Side-chain changes in a nanobody directed at a VOC family protein

The target is a VOC family protein from Actinomycetota, with the sequence: MSLSELFHVGIVVPDLEAARTRFTELLGVQWGPILANDIPVRDGDGHDLVVPNRISYSTAPPYLELIQEVAGTPWVCNEHSNLHHIGYFSDAFAGDARGLRAAGCPLELCDGHGEGAPAAFTYHRDPLGVRLELVNAGMRPMMEQLMFRTPGI

The starting nanobody, numbered sequentially rather than by an antibody scheme, is: QVQLQESGGGLVQPGGSLRLSCAASGDISGLVYEGWYRQAPGHQRELVAVKNDLIPAIYTESVKGRFTISRDNARKMVYLQMNSLKPEDTAVYYCNALVAHRIGGKEHYTLYWGQGTQVTVSS

The predicted pose of the binder on its target:
Amino acid sequence: MSLSELFHVGIVVPDLEAARTRFTELLGVQWGPILANDIPVRDGDGHDLVVPNRISYSTAPPYLELIQEVAGTPWVCNEHSNLHHIGYFSDAFAGDARGLRAAGCPLELCDGHGEGAPAAFTYHRDPLGVRLELVNAGMRPMMEQLMFRTPGI
Amino acid sequence: QVQLQESGGGLVQPGGSLRLSCAASGDISGLVYEGWYRQAPGHQRELVAVKNDLIPAIYTESVKGRFTISRDNARKMVYLQMNSLKPEDTAVYYCNALVAHRIGGKEHYTLYWGQGTQVTVSS
């Protein structure tokens, strides 16, 4: 398994619009659209829930993903850091997810969209405290067209 | 080649419903995603809804909970069910699709657009 395609860092924020504005002012970050949906997810114990997800990606790699905080889910700020995860594209999604579990990175959360096995993303916890996200590389063309582009440009 | 044609627009009162249809012709075997955009006079096109096979449909915030995108694969049709319509939903609605084509062993992506259908929400 080679995860050489680090493409984004996820950052959970208490106010998505304020964070977008602040990072543009401080760092010149350009943002794609705010996208919203109700995402069915499954945690590592097999519990299903639906999360009101709101996100925005920056438009230049390495991408930043700003994520609106959702209380009662893993997408929460903590007192030490808003850095949430690092994300990789995977061309061998199911195999790479199994490889991470076999290497001691248990599944924390995944999409619940597909019957049974996850289809789009997984989150894994490394014992050293890092949260790793795998994203199915089949998502890349859509993300490049819709998420990594400034509206109207 | 892929062609997209919208239908189902019209005049409706606030709080009403409409169902837009988008007929696709041609080879969509490489379909990556399909979606709906809208454009009000004096504004740029904005995303309304997008759907693929990997994730639940994504909506712009202003329509979430009111609009639903769906697909009939057998008929090559994409729909947008619009409920609880508001005057600010008035726009030309376009369907689109991103389709992968293999040329010379490499994938190339083409974004196809329909011609648009007018939706007017008026009290």

All structures, and all judgments of whether a change strengthens, weakens or preserves binding, are computed rather than measured.

The interaction made by the L54->Y design is predicted to keep the strength of its parent, the starting nanobody. In CDR2, L54 rests against target G138 and M139. Tyrosine retains both and reaches target N136, while the neighboring binder I55 loses touch with target M142. The site appears to have room for a ring without rewarding it, and leucine is retained.

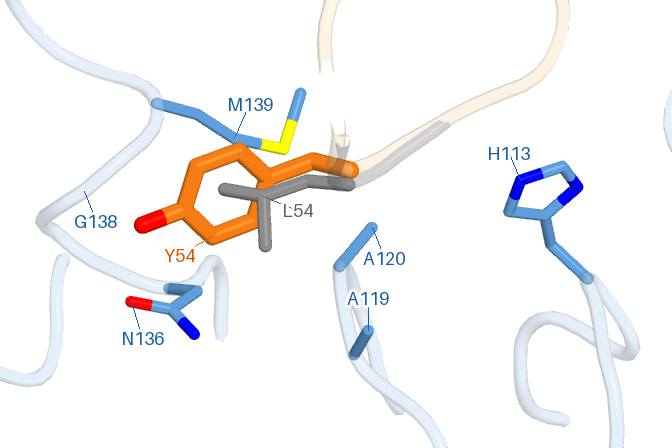
L54->Y, with the old side chain in gray, the new one in orange and target residues, including N136, G138 and M139, in blue. Here and below, any dashes link polar atoms that lie close in one sampled model; only those that persist from model to model count as bonds in the text.

Y109->F, in CDR3, renders the binder neither more nor less potent in its predicted binding. Both rings lie against target P141, which suggests that the hydroxyl adds little to this contact. Elsewhere, binder E61 fits less closely against target R54, at no evident cost. The parent is unchanged.

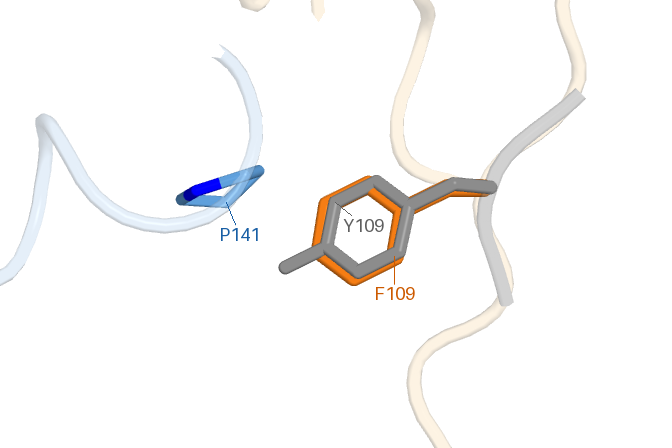
Y109->F beside target P141.

For L98->I, the likely result is worse binding. In the parent, this CDR3 leucine touches target P141. The isoleucine design cannot be placed reliably on the target, so there are no new contacts to explain the loss, and the change is dropped.

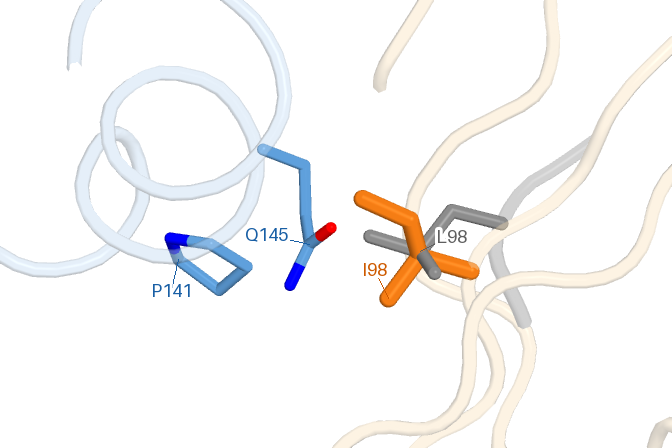
L98->I with target P141 and Q145.

The predicted affinity of the Y33->S design, set against the parent, comes out ahead. The CDR1 tyrosine lies across M142, Q145 and L146 on a helical stretch of the target, whereas serine touches only M142. New contacts form elsewhere, however: binder V32 meets target P141, and framework Y37 meets target T150 and P151. Removing the bulky ring may let the surrounding binder surface settle more closely against the helix and the loop that follows it. This design becomes the parent.

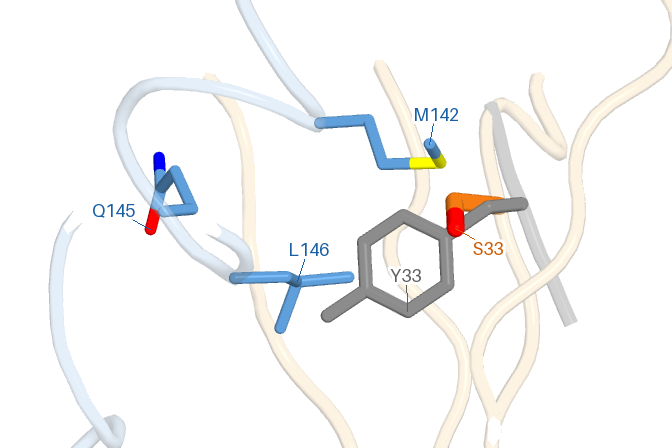
Y33->S facing target M142, Q145 and L146.

With E107->I, the modelled interaction is about as strong as that of the new parent. Neither glutamate nor isoleucine at this CDR3 position makes a persistent contact with the target, which probably explains why trading a charge for a hydrophobic group matters so little. E107 is kept.

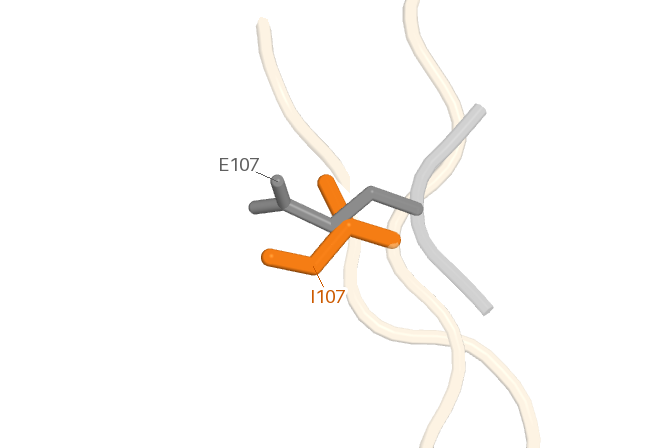
E107->I, with no target residue near enough to be drawn.

I58->L is predicted to render the binder more potent at binding the target. Both isomers of this CDR2 residue sit against target L35 and N37, on a strand, and M147, on a helix. Nearby, binder P56 gives up its contact with target P40. Since position 58 keeps the same partners, the contacts alone do not explain the gain, although moving the branch point one carbon away from the backbone may improve the fit to this largely nonpolar patch. The change is carried forward, giving a parent with Y33->S/I58->L.

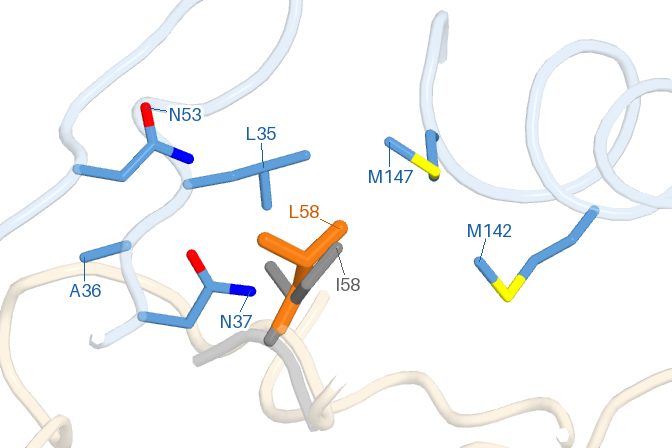
I58->L among target L35, N37, M147 and their neighbors.

L58->H, in short, is likely to weaken binding. Histidine keeps the leucine's contacts with target L35, N37 and M147 and adds a hydrogen bond to N37. Binder P56 regains target P40, while binder I55 separates from target M142. A plausible reading is that the hydrogen bond does not repay the cost of placing a polar ring against leucine and methionine side chains. L58 stays.

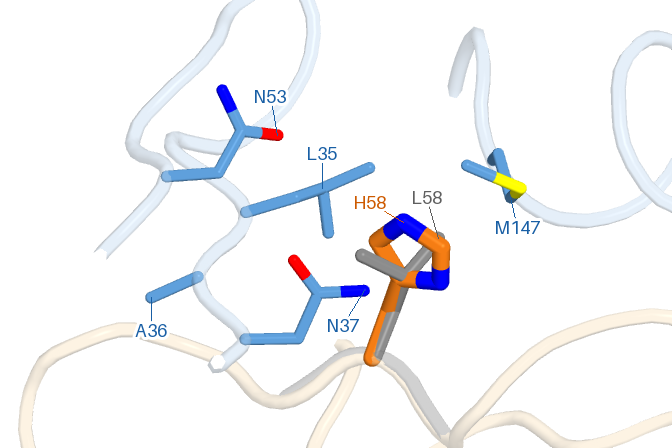
L58->H with target L35, A36, N37, N53 and M147.

In computed affinity, the Y59->V design falls behind the parent. This CDR2 residue forms a main-chain hydrogen bond with the backbone of target A36, and valine preserves it. The surrounding contacts shift, however. A backbone hydrogen bond to target N37 passes from binder P56 to A57, binder L58 leaves N37, and binder K64 leaves A36. New contacts from framework Y94 and W113 to target I153 and G152, respectively, do not compensate. The tyrosine ring may therefore act indirectly, by holding CDR2 in line with the target strand, and it is retained.

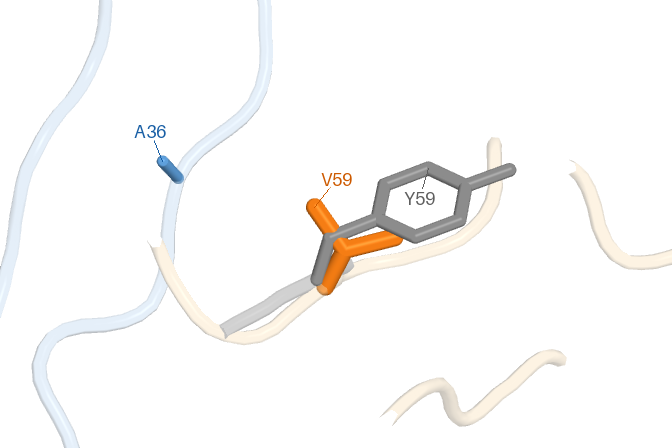
Y59->V next to target A36.

The interaction made by the L58->W design is predicted to lose strength against the parent. Tryptophan keeps target L35, N37 and M147 and extends to target A36, N53 and I55. The binder's own I55 moves off target M142 and onto A120 and F121, and binder P56 returns to target P40. The large ring seems to be accommodated only by displacing part of CDR2, so a broader footprint need not mean a better fit. The change is not adopted.

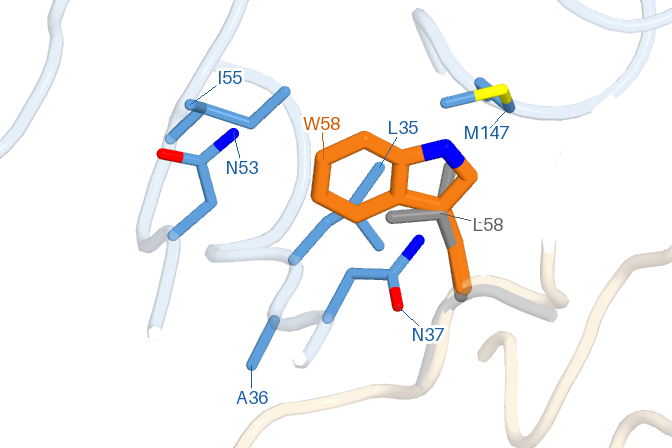
L58->W with target L35, A36, N37, N53, I55 and M147.

N52->L renders the binder far less potent in its predicted binding. Leucine touches target M142, as the CDR2 asparagine does, but binder S33 and I55 both lose that methionine, and binder V32 loses target P141. Only the contact between binder P56 and target P40 is gained. The compact, polar asparagine may help organize CDR1 and CDR2 around the target helix in a way that leucine cannot. N52 remains.

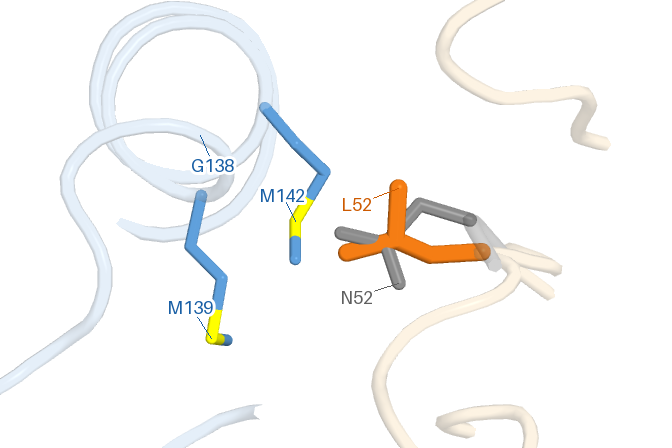
N52->L near target G138, M139 and M142.

For S33->N, the expectation is worse binding. Asparagine maintains the serine's contact with target M142 and adds a hydrogen bond to target Q145, but framework W113 loses target P151. As with the original tyrosine, a side chain larger than serine may keep the adjacent framework from seating fully against the target. The parent keeps S33.

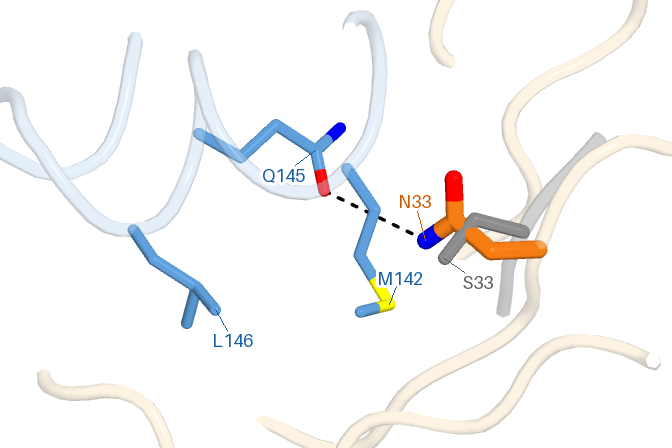
S33->N facing target M142, Q145 and L146.

The predicted affinity of the S33->P design, set against the parent, comes out behind. Serine touches target M142, whereas proline has no stable partner on the target. Binder L111 also parts from target L146, although binder P56 picks up target P40. Proline restricts the backbone and lacks an amide hydrogen, so it may distort the end of CDR1 despite its modest size. The change is discarded.

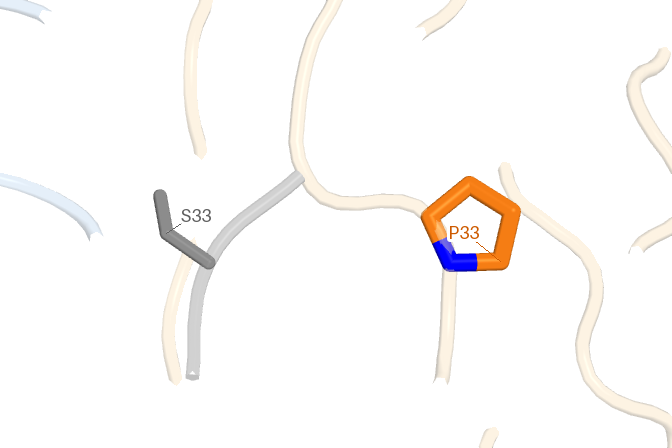
S33->P, with the old binder laid onto the new pose and no target residue near enough to be drawn.

The modelled interaction of the Y59->F design keeps the strength of the parent. The main-chain hydrogen bond with target A36 persists, and the neighboring contacts are undisturbed. Together with the valine result, this suggests that the aromatic ring matters at position 59 and the hydroxyl is dispensable. The parent stays as it is.

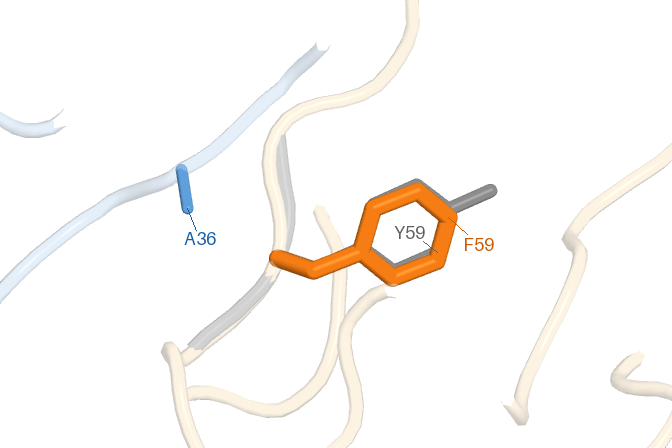
Y59->F next to target A36.

N96->L is predicted to leave the binder neither more nor less potent. The asparagine, at the base of CDR3, only grazes target L146, whereas leucine makes a definite nonpolar contact with it. The pairing is chemically reasonable, and the contacts do not show why it brings no advantage. N96 is kept.

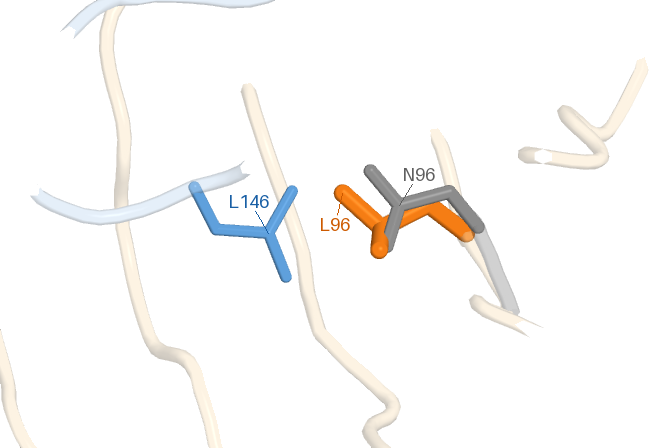
N96->L beside target L146.

L58->V, in short, is likely to make binding far worse. Leucine spans target L35, N37 and M147, but the shorter valine reaches only L35. Binder L47, L98 and L111 also lose their contacts with target L35, Q145 and L146, respectively. New hydrogen bonds from binder S33 and Y37 to target Q145, and a contact between binder P56 and target P40, do not offset this. Position 58 appears to need enough length to bridge strand and helix, without the bulk of tryptophan or the polarity of histidine. Leucine is retained.

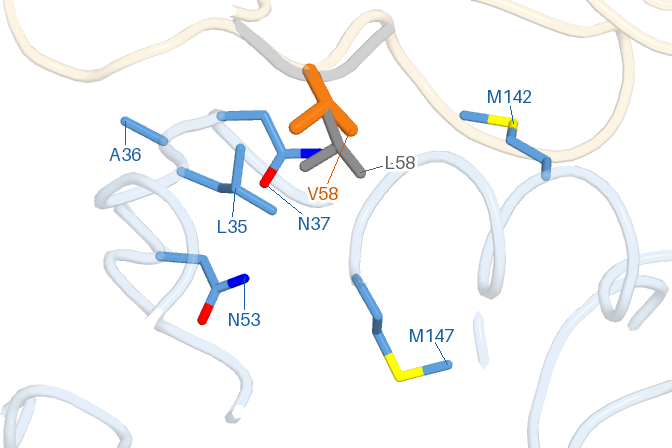
L58->V among target L35, N37, M147 and their neighbors.

The computed affinity of the L54->I design comes out behind that of the parent. Here the parent's leucine touches target A119, G138 and M139. Isoleucine keeps these and adds target A120, and binder I55 gains target H113, but the hydrogen bond from the backbone of binder P56 to target N37 is lost. Since tyrosine is tolerated here in the starting nanobody, the difficulty may be branching close to the backbone rather than size. The change is not carried forward.

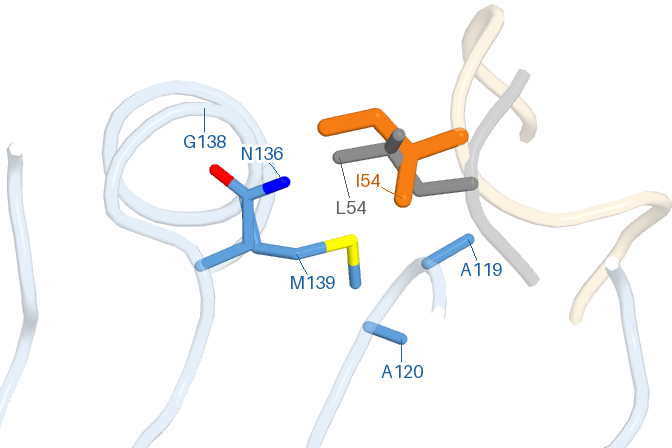
L54->I with target A119, A120, N136, G138 and M139.

The best design overall is Y33->S/I58->L. It is predicted to bind far better than the starting nanobody, with moderate confidence in the modelled interface. Its sequence is: QVQLQESGGGLVQPGGSLRLSCAASGDISGLVSEGWYRQAPGHQRELVAVKNDLIPALYTESVKGRFTISRDNARKMVYLQMNSLKPEDTAVYYCNALVAHRIGGKEHYTLYWGQGTQVTVSS

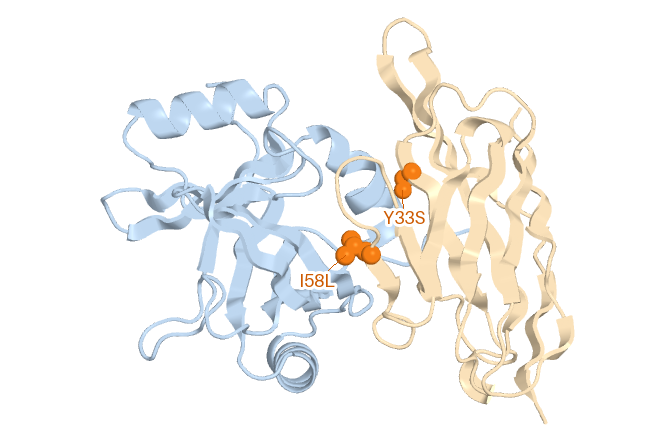
The whole complex, with the target in pale blue, the binder in pale orange and the side chains of Y33->S/I58->L as orange spheres.

The predictions favor a binder that covers the target's largely nonpolar helical surface from G138 to M147 while pairing with the strand from L35 to D38. Binder position 58 joins these two surfaces, and leucine is the best of the residues tried there. On the helical side, the preference is for a small serine at 33 and asparagine at 52, both against target M142, with leucine or possibly tyrosine at 54. Leucine at 98 and an aromatic ring at 109 cover target P141. On the strand side, the backbones of binder P56 and Y59 bond to target N37 and A36, and either tyrosine or phenylalanine serves at 59. The model also has salt bridges from binder E61 and K64 to target R54 and D38, and framework Y37, R45 and W113 against the target loop from T150 to I153, although these positions are untested.

The predictions argue against larger side chains or proline at 33, leucine at 52, polar or oversized rings at 58, and the beta-branched residues tried at 54, 58, 59 and 98. Added hydrophobicity at 96 or 107 brings no expected benefit. In general, they favor side chains that let their neighbors stay seated on the target over those that gain a local contact or hydrogen bond at those neighbors' expense.